The target was a ricin B lectin domain-containing protein from Streptomycetaceae.

Target sequence: MIIKDGLYRVRNVAGGLLLEIAGGSNRSGAKAQLGQDDGTPAQLWKLTAVHPGGALYHFENAASGKRLDVTGASTENGTLVQQWSANAFGAQEWLLEQHVESPGTFTLTSFVSGKALEAVAPATTPGTPVRQWEDEDSPGQWWRLERQ

Starting binder sequence: RVKQLIREFKKKYRYLFESETSTAEEVSAALQAFARERLSPAIIERYKKPLDYILGRNEENSAKAKNREEFLKVANRVVKIYMNQLDIAIDEQ

Backbone model:
Amino acid sequence: MIIKDGLYRVRNVAGGLLLEIAGGSNRSGAKAQLGQDDGTPAQLWKLTAVHPGGALYHFENAASGKRLDVTGASTENGTLVQQWSANAFGAQEWLLEQHVESPGTFTLTSFVSGKALEAVAPATTPGTPVRQWEDEDSPGQWWRLERQ
Amino acid sequence: RVKQLIREFKKKYRYLFESETSTAEEVSAALQAFARERLSPAIIERYKKPLDYILGRNEENSAKAKNREEFLKVANRVVKIYMNQLDIAIDEQ
């Protein structure tokens, strides 16, 4: 499945909240979290295929210009996801896997770890942490990509 | 479907995952052969860059594996990612 390069809001299915960078920070190491839709660029992500026609994407935060990144390129469950300056490592490469029965809904898998981007359950509160976790096919691991 | 592609690959190439001595290069060669069985040469050429990129990452990540268990985790991850890319290419033709 191919997603057009462009600007997206990334909405968690569990509670309908958006992927954002905490506080709209422009610093590397700032943590990803869920937030209520507030219209700010911290909730907008530029998705770009690593290669044309490829299944792997970079997610660049529109507020900071930094990429969605697995902290320290860790392969462990529970590792927090952050933003970090663009680099050539796989910790910033995400596999997009569309759900057959729910078009527009995706599991986002880190290439470095094989783990899913996940909002910590119940994922209904602004500020909910976002981490990587083994794919358990749960709503906290499901994301809608809303093109702007 | 990607899950079916993974099952078919694992059935055909199970010996690579049960071996104590199989290499990243052998896994890559098996993935390429699997793709050639399912894609026309024209489609293989069109998707060569994203397919080869995934295999190159496998070599880099396999070089970091400390033991056989870690090697197999890397190999299984690359199979999943490769089959997702292969599925896109199959839908194209």

All structures and binding outcomes here were predicted by computation, and none was measured in an experiment.

## Mutant 1: Y47->D

The starting binder served as the template, meaning the best design so far. In its helix 3, Y47 rested against target G53. The edit Y47->D was expected to reduce affinity. Aspartate made no lasting contact, probably being too short to reach that loop. A new salt bridge from binder K80 to target D135 and a hydrogen bond from binder E92 to the target's M1 backbone did not compensate.

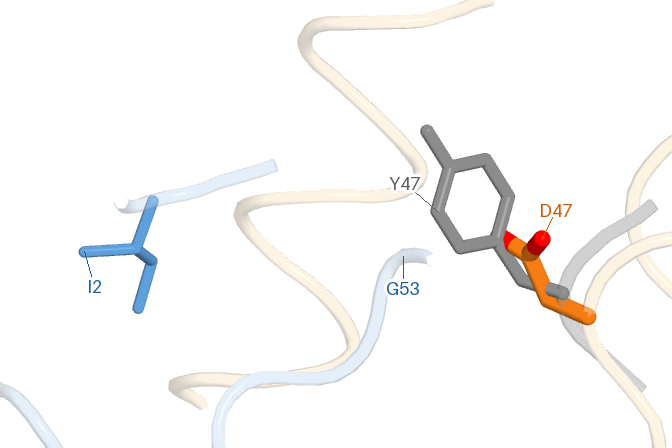
Y47->D near target I2 and G53, with the old side chain gray, the new one orange and target residues blue. Throughout, dashed lines are the polar contacts of just the one model drawn; a bond that most other predictions lack is treated as absent in the text.

## Mutant 2: R77->Q

R77->Q replaced a helix 4 arginine that lay along target V112, S113 and G114 and hydrogen bonded to the backbone of F111 and S113. Predicted affinity hardly moved, and the template was kept. Glutamine retained only the S113 bond and the G114 contact, suggesting that arginine's charge and extra reach brought little net benefit.

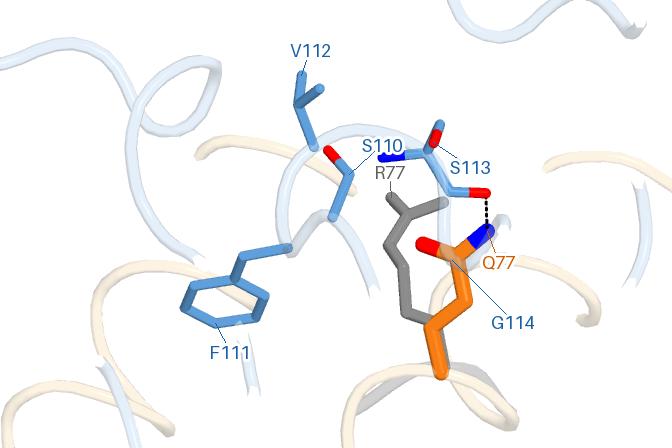
R77->Q beside target residues S110 through G114.

## Mutant 3: I88->Q

Binder I88, in helix 4, sat against target I2 and A55. With I88->Q, the modelled interaction got weaker. Glutamine still touched I2 but lost A55, and its polar amide was probably a poor match for these nonpolar side chains.

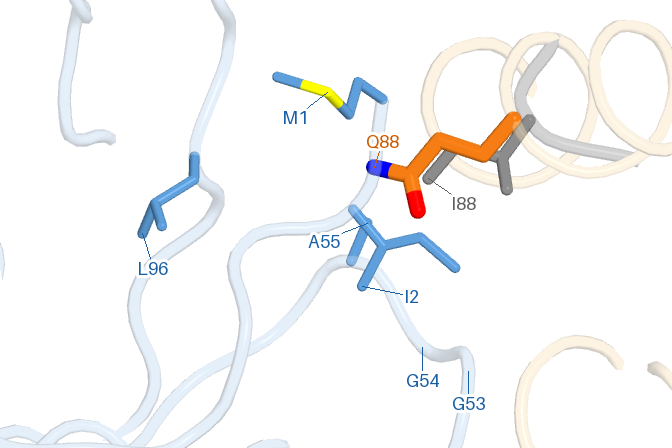
I88->Q with nearby target residues, including M1, I2 and A55.

## Mutant 4: Q85->S

Q85->S shortened a helix 4 side chain that touched target G54 and hydrogen bonded to the backbone of G53 and A55. This mutant was expected to be a weaker binder. Serine held only the A55 bond, so glutamine's length seemed necessary to engage the rest of the loop.

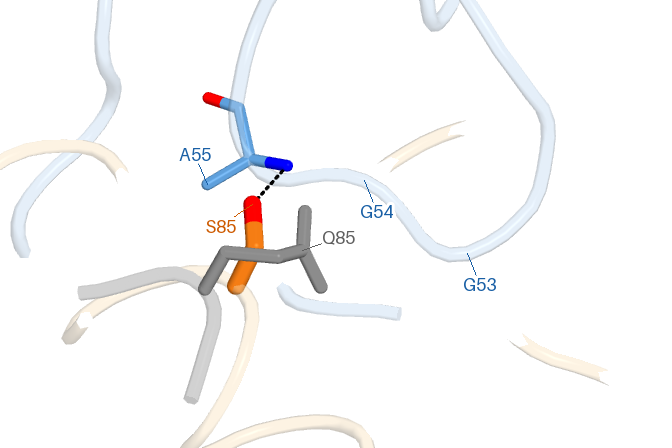
Q85->S next to target G53, G54 and A55.

## Mutant 5: I81->L

In helix 4, I81 met a hydrophobic patch formed by target L56, L95 and F111. Exchanging it for its isomer, I81->L, was expected to reduce affinity. Leucine stayed on L95 and F111 but left L56. As size and hydrophobicity were nearly unchanged, the position of the side chain's branch probably mattered.

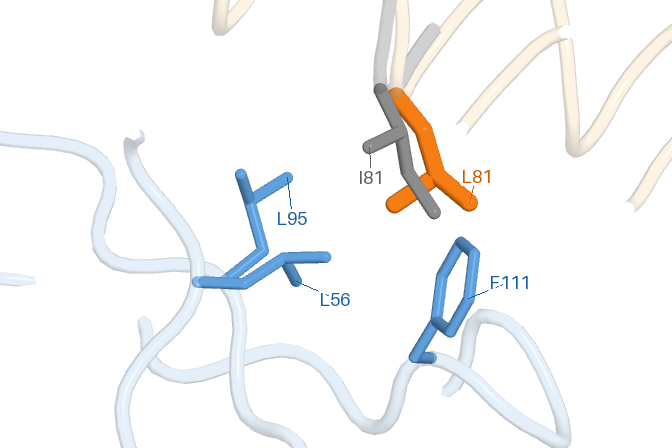
I81->L among target L56, L95 and F111.

## Mutant 6: N61->L

N61->L altered a helix 3 residue that had no persistent contact with the target. The edit was expected to enhance affinity, and this mutant became the template. Leucine reached target F111, plausibly burying more of the aromatic ring. Elsewhere, binder Q85 gained packing against target A55, while binder I81 lost touch with target L95.

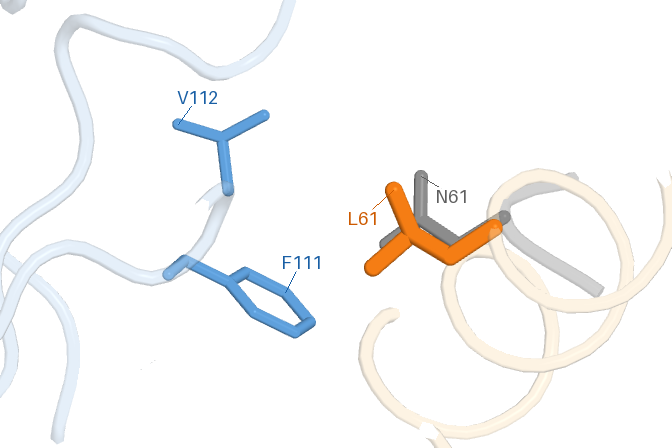
N61->L alongside target F111 and V112.

## Mutant 7: I88->S

On the template carrying L61, I88->S removed the isoleucine that contacted target I2 and A55. A weaker binder was predicted. Serine only grazed target M1 and G53; binder I81 regained target L95, and binder Q85 stopped packing against target A55. As with glutamine here, the likely cost was the loss of nonpolar cover over I2 and A55.

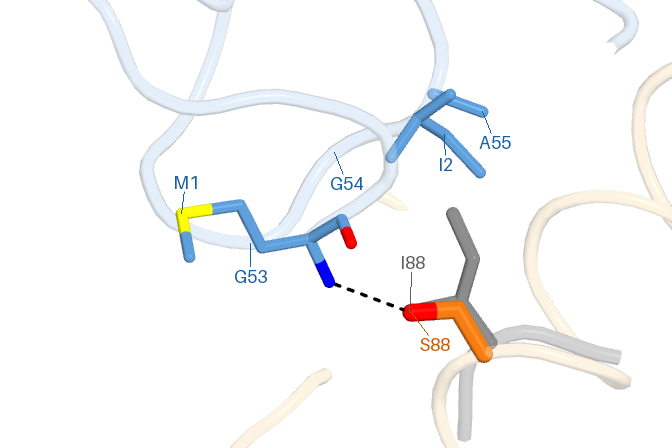
I88->S near target M1, I2 and G53 through A55.

## Mutant 8: I81->V

The template's I81 touched target L56 and F111, and I81->V trimmed it by one carbon. The modelled interaction got stronger, so V81 joined L61 in the template. Valine had the same partners, leaving the gain unexplained by contacts. One possibility was that it kept isoleucine's branching near the backbone, which leucine lacks, while fitting the space more easily.

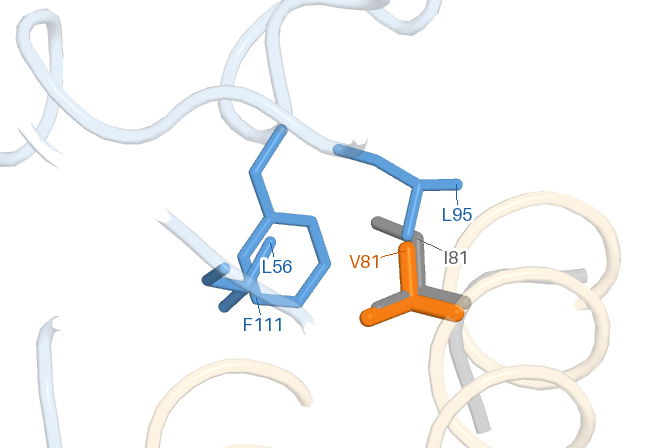
I81->V shown with target L56, L95 and F111.

## Mutant 9: R57->L

From helix 3, R57 formed a salt bridge with target E93, hydrogen bonded to the G90 backbone and leaned on F111. R57->L was expected to reduce affinity sharply. Only the F111 contact survived. Leucine offered neither a charge nor a side-chain hydrogen bond donor, which probably left those polar target groups poorly satisfied.

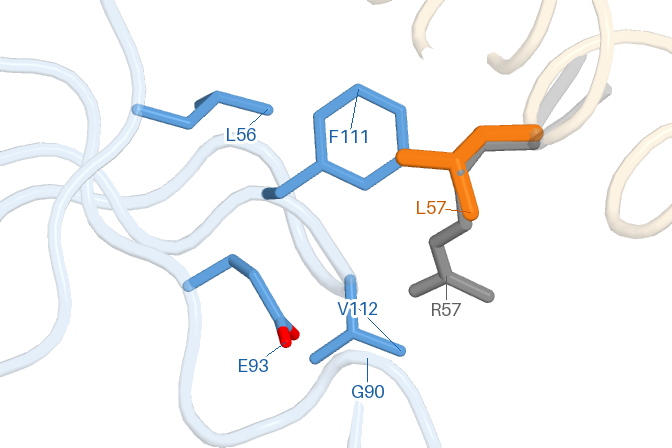
R57->L amid target residues including G90, E93 and F111.

## Mutant 10: R77->W

R77->W put a large aromatic group where arginine had touched target F111, S113 and G114 and bonded to the backbone of V112 and S113. The modelled interaction stayed about as strong, and the edit was not adopted. Tryptophan spread over target L95, T109, F111 and G114 and bonded to the F111 backbone. Binder K80 lost its contact with L95, perhaps offsetting the new packing, and binder R57 moved its backbone hydrogen bond from target G90 to A88.

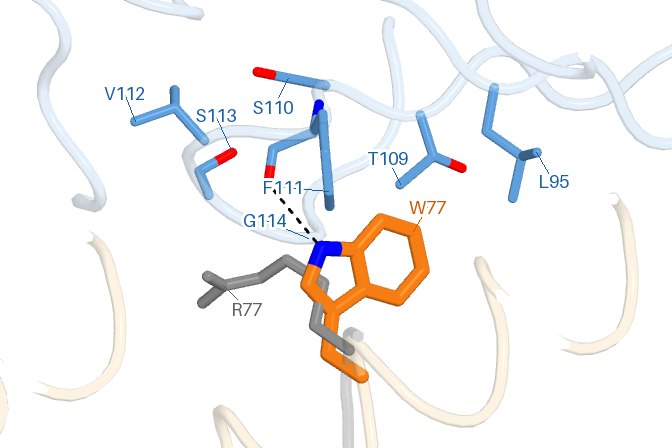
R77->W with target L95 and T109 through G114.

## Mutant 11: Y53->E

Y53, in helix 3, nestled among target V50, H51, L56 and E93 and hydrogen bonded to E93. The Y53->E mutant was expected to bind more weakly. Glutamate kept only H51 and brought a negative charge close to E93, so lost ring packing and repulsion probably both contributed. Binder R57 again switched from target G90 to A88.

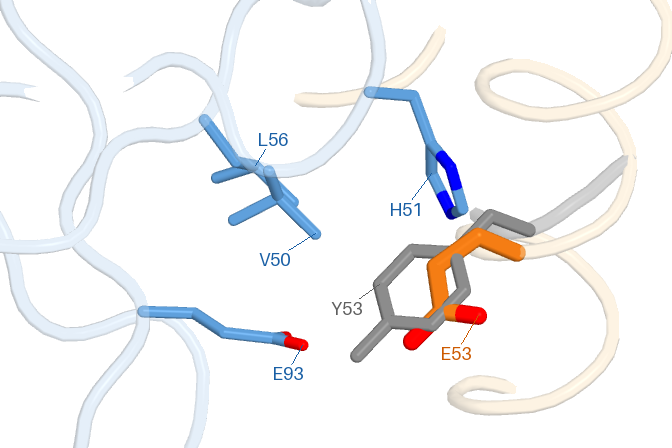
Y53->E facing target V50, H51, L56 and E93.

## Mutant 12: R57->W

R57->W replaced the arginine that paired with target E93, bonded to the G90 backbone and touched F111. Predicted affinity fell. Tryptophan lay against target F89, G90 and F111, while binder L61 lost its hold on F111. Broader packing apparently could not make up for the salt bridge and hydrogen bond.

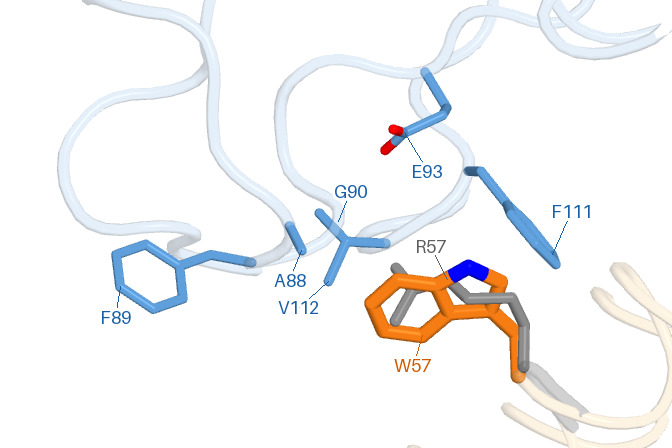
R57->W near target A88 through G90, E93, F111 and V112.

## Mutant 13: R77->L

The template's R77 still contacted target F111, S113 and G114, with hydrogen bonds to the V112 and S113 backbone. R77->L was expected to give a stronger binder and was carried forward with L61 and V81. Leucine rested on F111 and G114 without hydrogen bonds. A compact nonpolar group may have suited this spot better than flexible polar chains or a bulky ring. Meanwhile, binder R57 traded its bond to target G90 for one to A88 and gained contact with F89, and binder L61 came away from target F111 and V112.

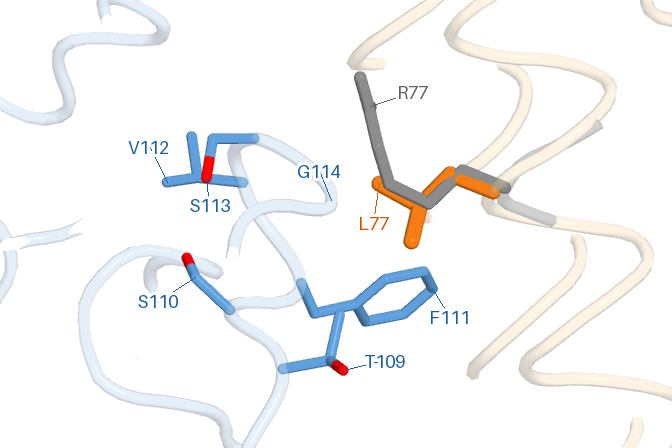
R77->L beside target residues T109 through G114.

## Mutant 14: E92->A

E92->A removed a negative charge from a helix 4 position with no stable target contact. The edit was expected to leave affinity essentially unchanged, and the template stood. Alanine did not engage the target either, consistent with a position that contributed little to the interface.

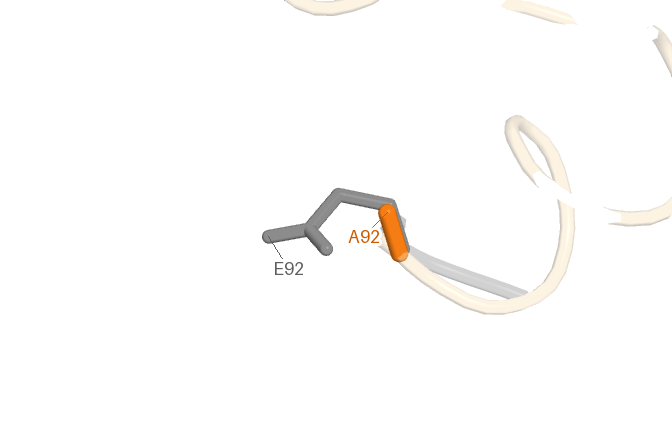
E92->A, with no target residue close enough to be drawn.

## Mutant 15: V81->E

Binder V81 sat on target L56 and F111 before V81->E introduced a carboxylate there. The modelled interaction got much weaker. Glutamate lay against target L95 and F111, where shedding water from a charged group was probably costly. The losses also spread: binder R57 left target F89, binder L77 left F111, and binder N84 lost its hydrogen bond to target E97.

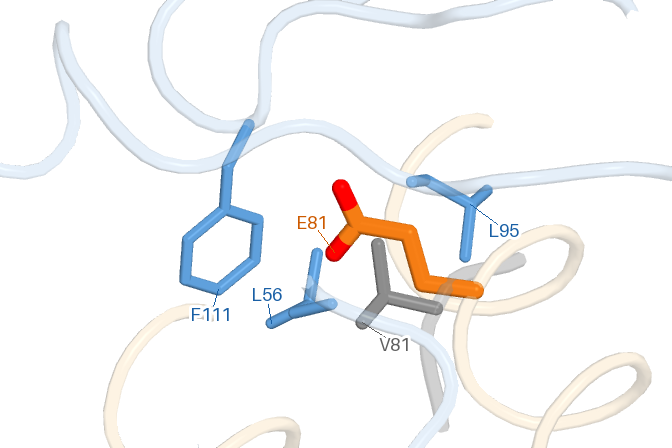
V81->E among target L56, L95 and F111.

## Mutant 16: I90->L

I90->L changed the branching of a helix 4 residue that made no sustained contact with the target. The mutant was expected to bind about as well as the template and was not retained. Leucine also stayed clear of the target, which probably explained the lack of effect.

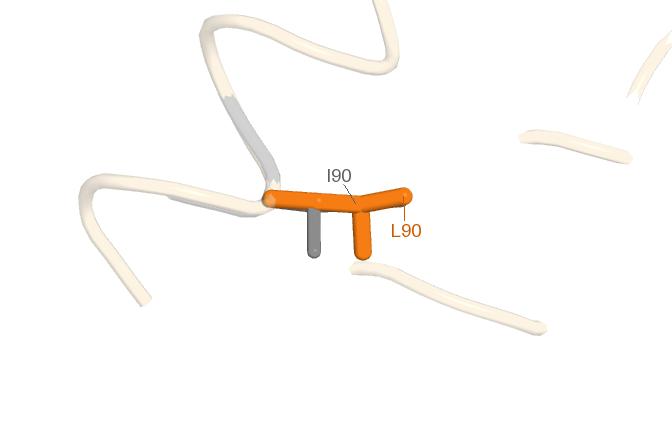
I90->L, too far from the target for any of its residues to appear.

## Mutant 17: R57->I

In the current template, R57 formed a salt bridge to target E93, bonded to the A88 backbone and touched F89 and F111. Reduced affinity was predicted for R57->I. Like leucine, isoleucine kept only F111, again suggesting that an aliphatic group could not do the work of arginine's charged tip.

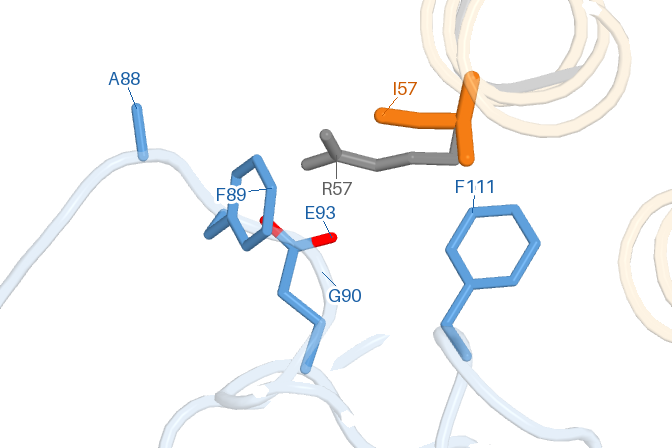
R57->I with target A88 through G90, E93 and F111.

## Mutant 18: R57->F

R57->F placed a phenyl ring where arginine had engaged target E93, the A88 backbone, F89 and F111. The modelled interaction weakened, and R57 stayed. Phenylalanine contacted target G90, F111 and V112, and binder N84 lost its hydrogen bond to target E97. Every replacement tried at position 57 had removed the salt bridge and the backbone bond, the likeliest shared reason for their lower predicted affinity.

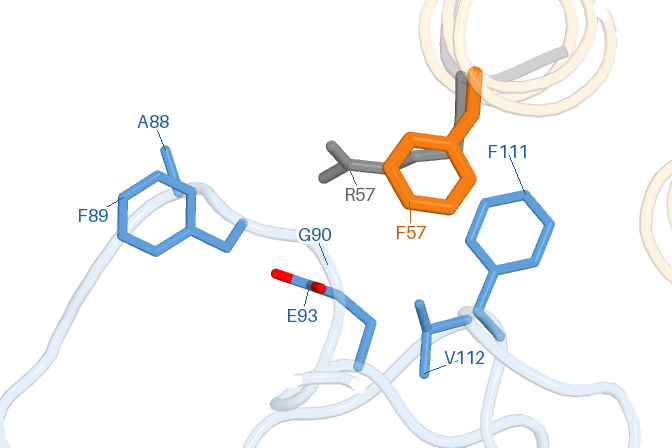
R57->F near target A88 through G90, E93, F111 and V112.

## The best design and what the predictions favored

The best design was mutant 13, which carried N61->L/R77->L/I81->V and was expected to be a much stronger binder than the starting sequence.

Final binder sequence: RVKQLIREFKKKYRYLFESETSTAEEVSAALQAFARERLSPAIIERYKKPLDYILGRNEELSAKAKNREEFLKVANLVVKVYMNQLDIAIDEQ

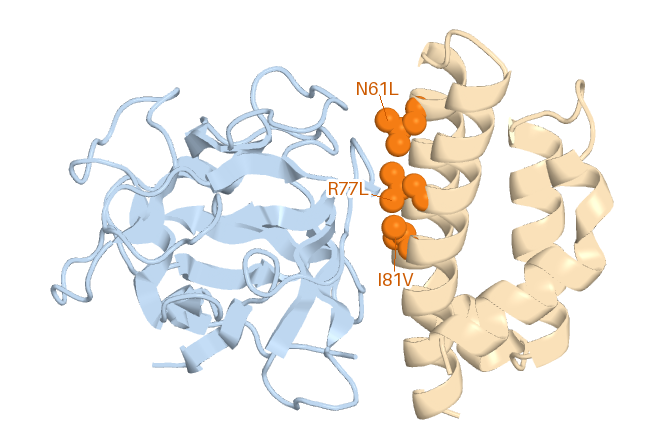
The whole final complex, with the target pale blue, the binder pale orange and the side chains of N61->L/R77->L/I81->V as orange spheres.

The predictions favored polar anchors combined with modestly sized hydrophobic side chains on binder helices 3 and 4. Target E93 was best served by a salt bridge from R57 and a hydrogen bond from Y53, whose ring also covered target V50, H51 and L56. The target's G53 to A55 loop suited the reach of binder Y47 and the backbone hydrogen bonds of binder Q85. Binder K49 and P50 met target H51, and binder K80 and N84 met target L95 and E97, though none of these positions was varied.

Around target L56, F111 and G114, the preferred binder residues were valine at 81 and leucine at 77, while isoleucine at 88 covered target M1, I2 and A55. Leucine at binder position 61 was favored when introduced, although it had no lasting target contact in the final model.

The predictions argued against acidic residues at binder positions 47, 53 and especially 81, hydrophobic replacements for R57, leucine at 81, serine at 85 and polar residues at 88. Extra contacts alone, as with tryptophan at 77, did not ensure higher predicted affinity.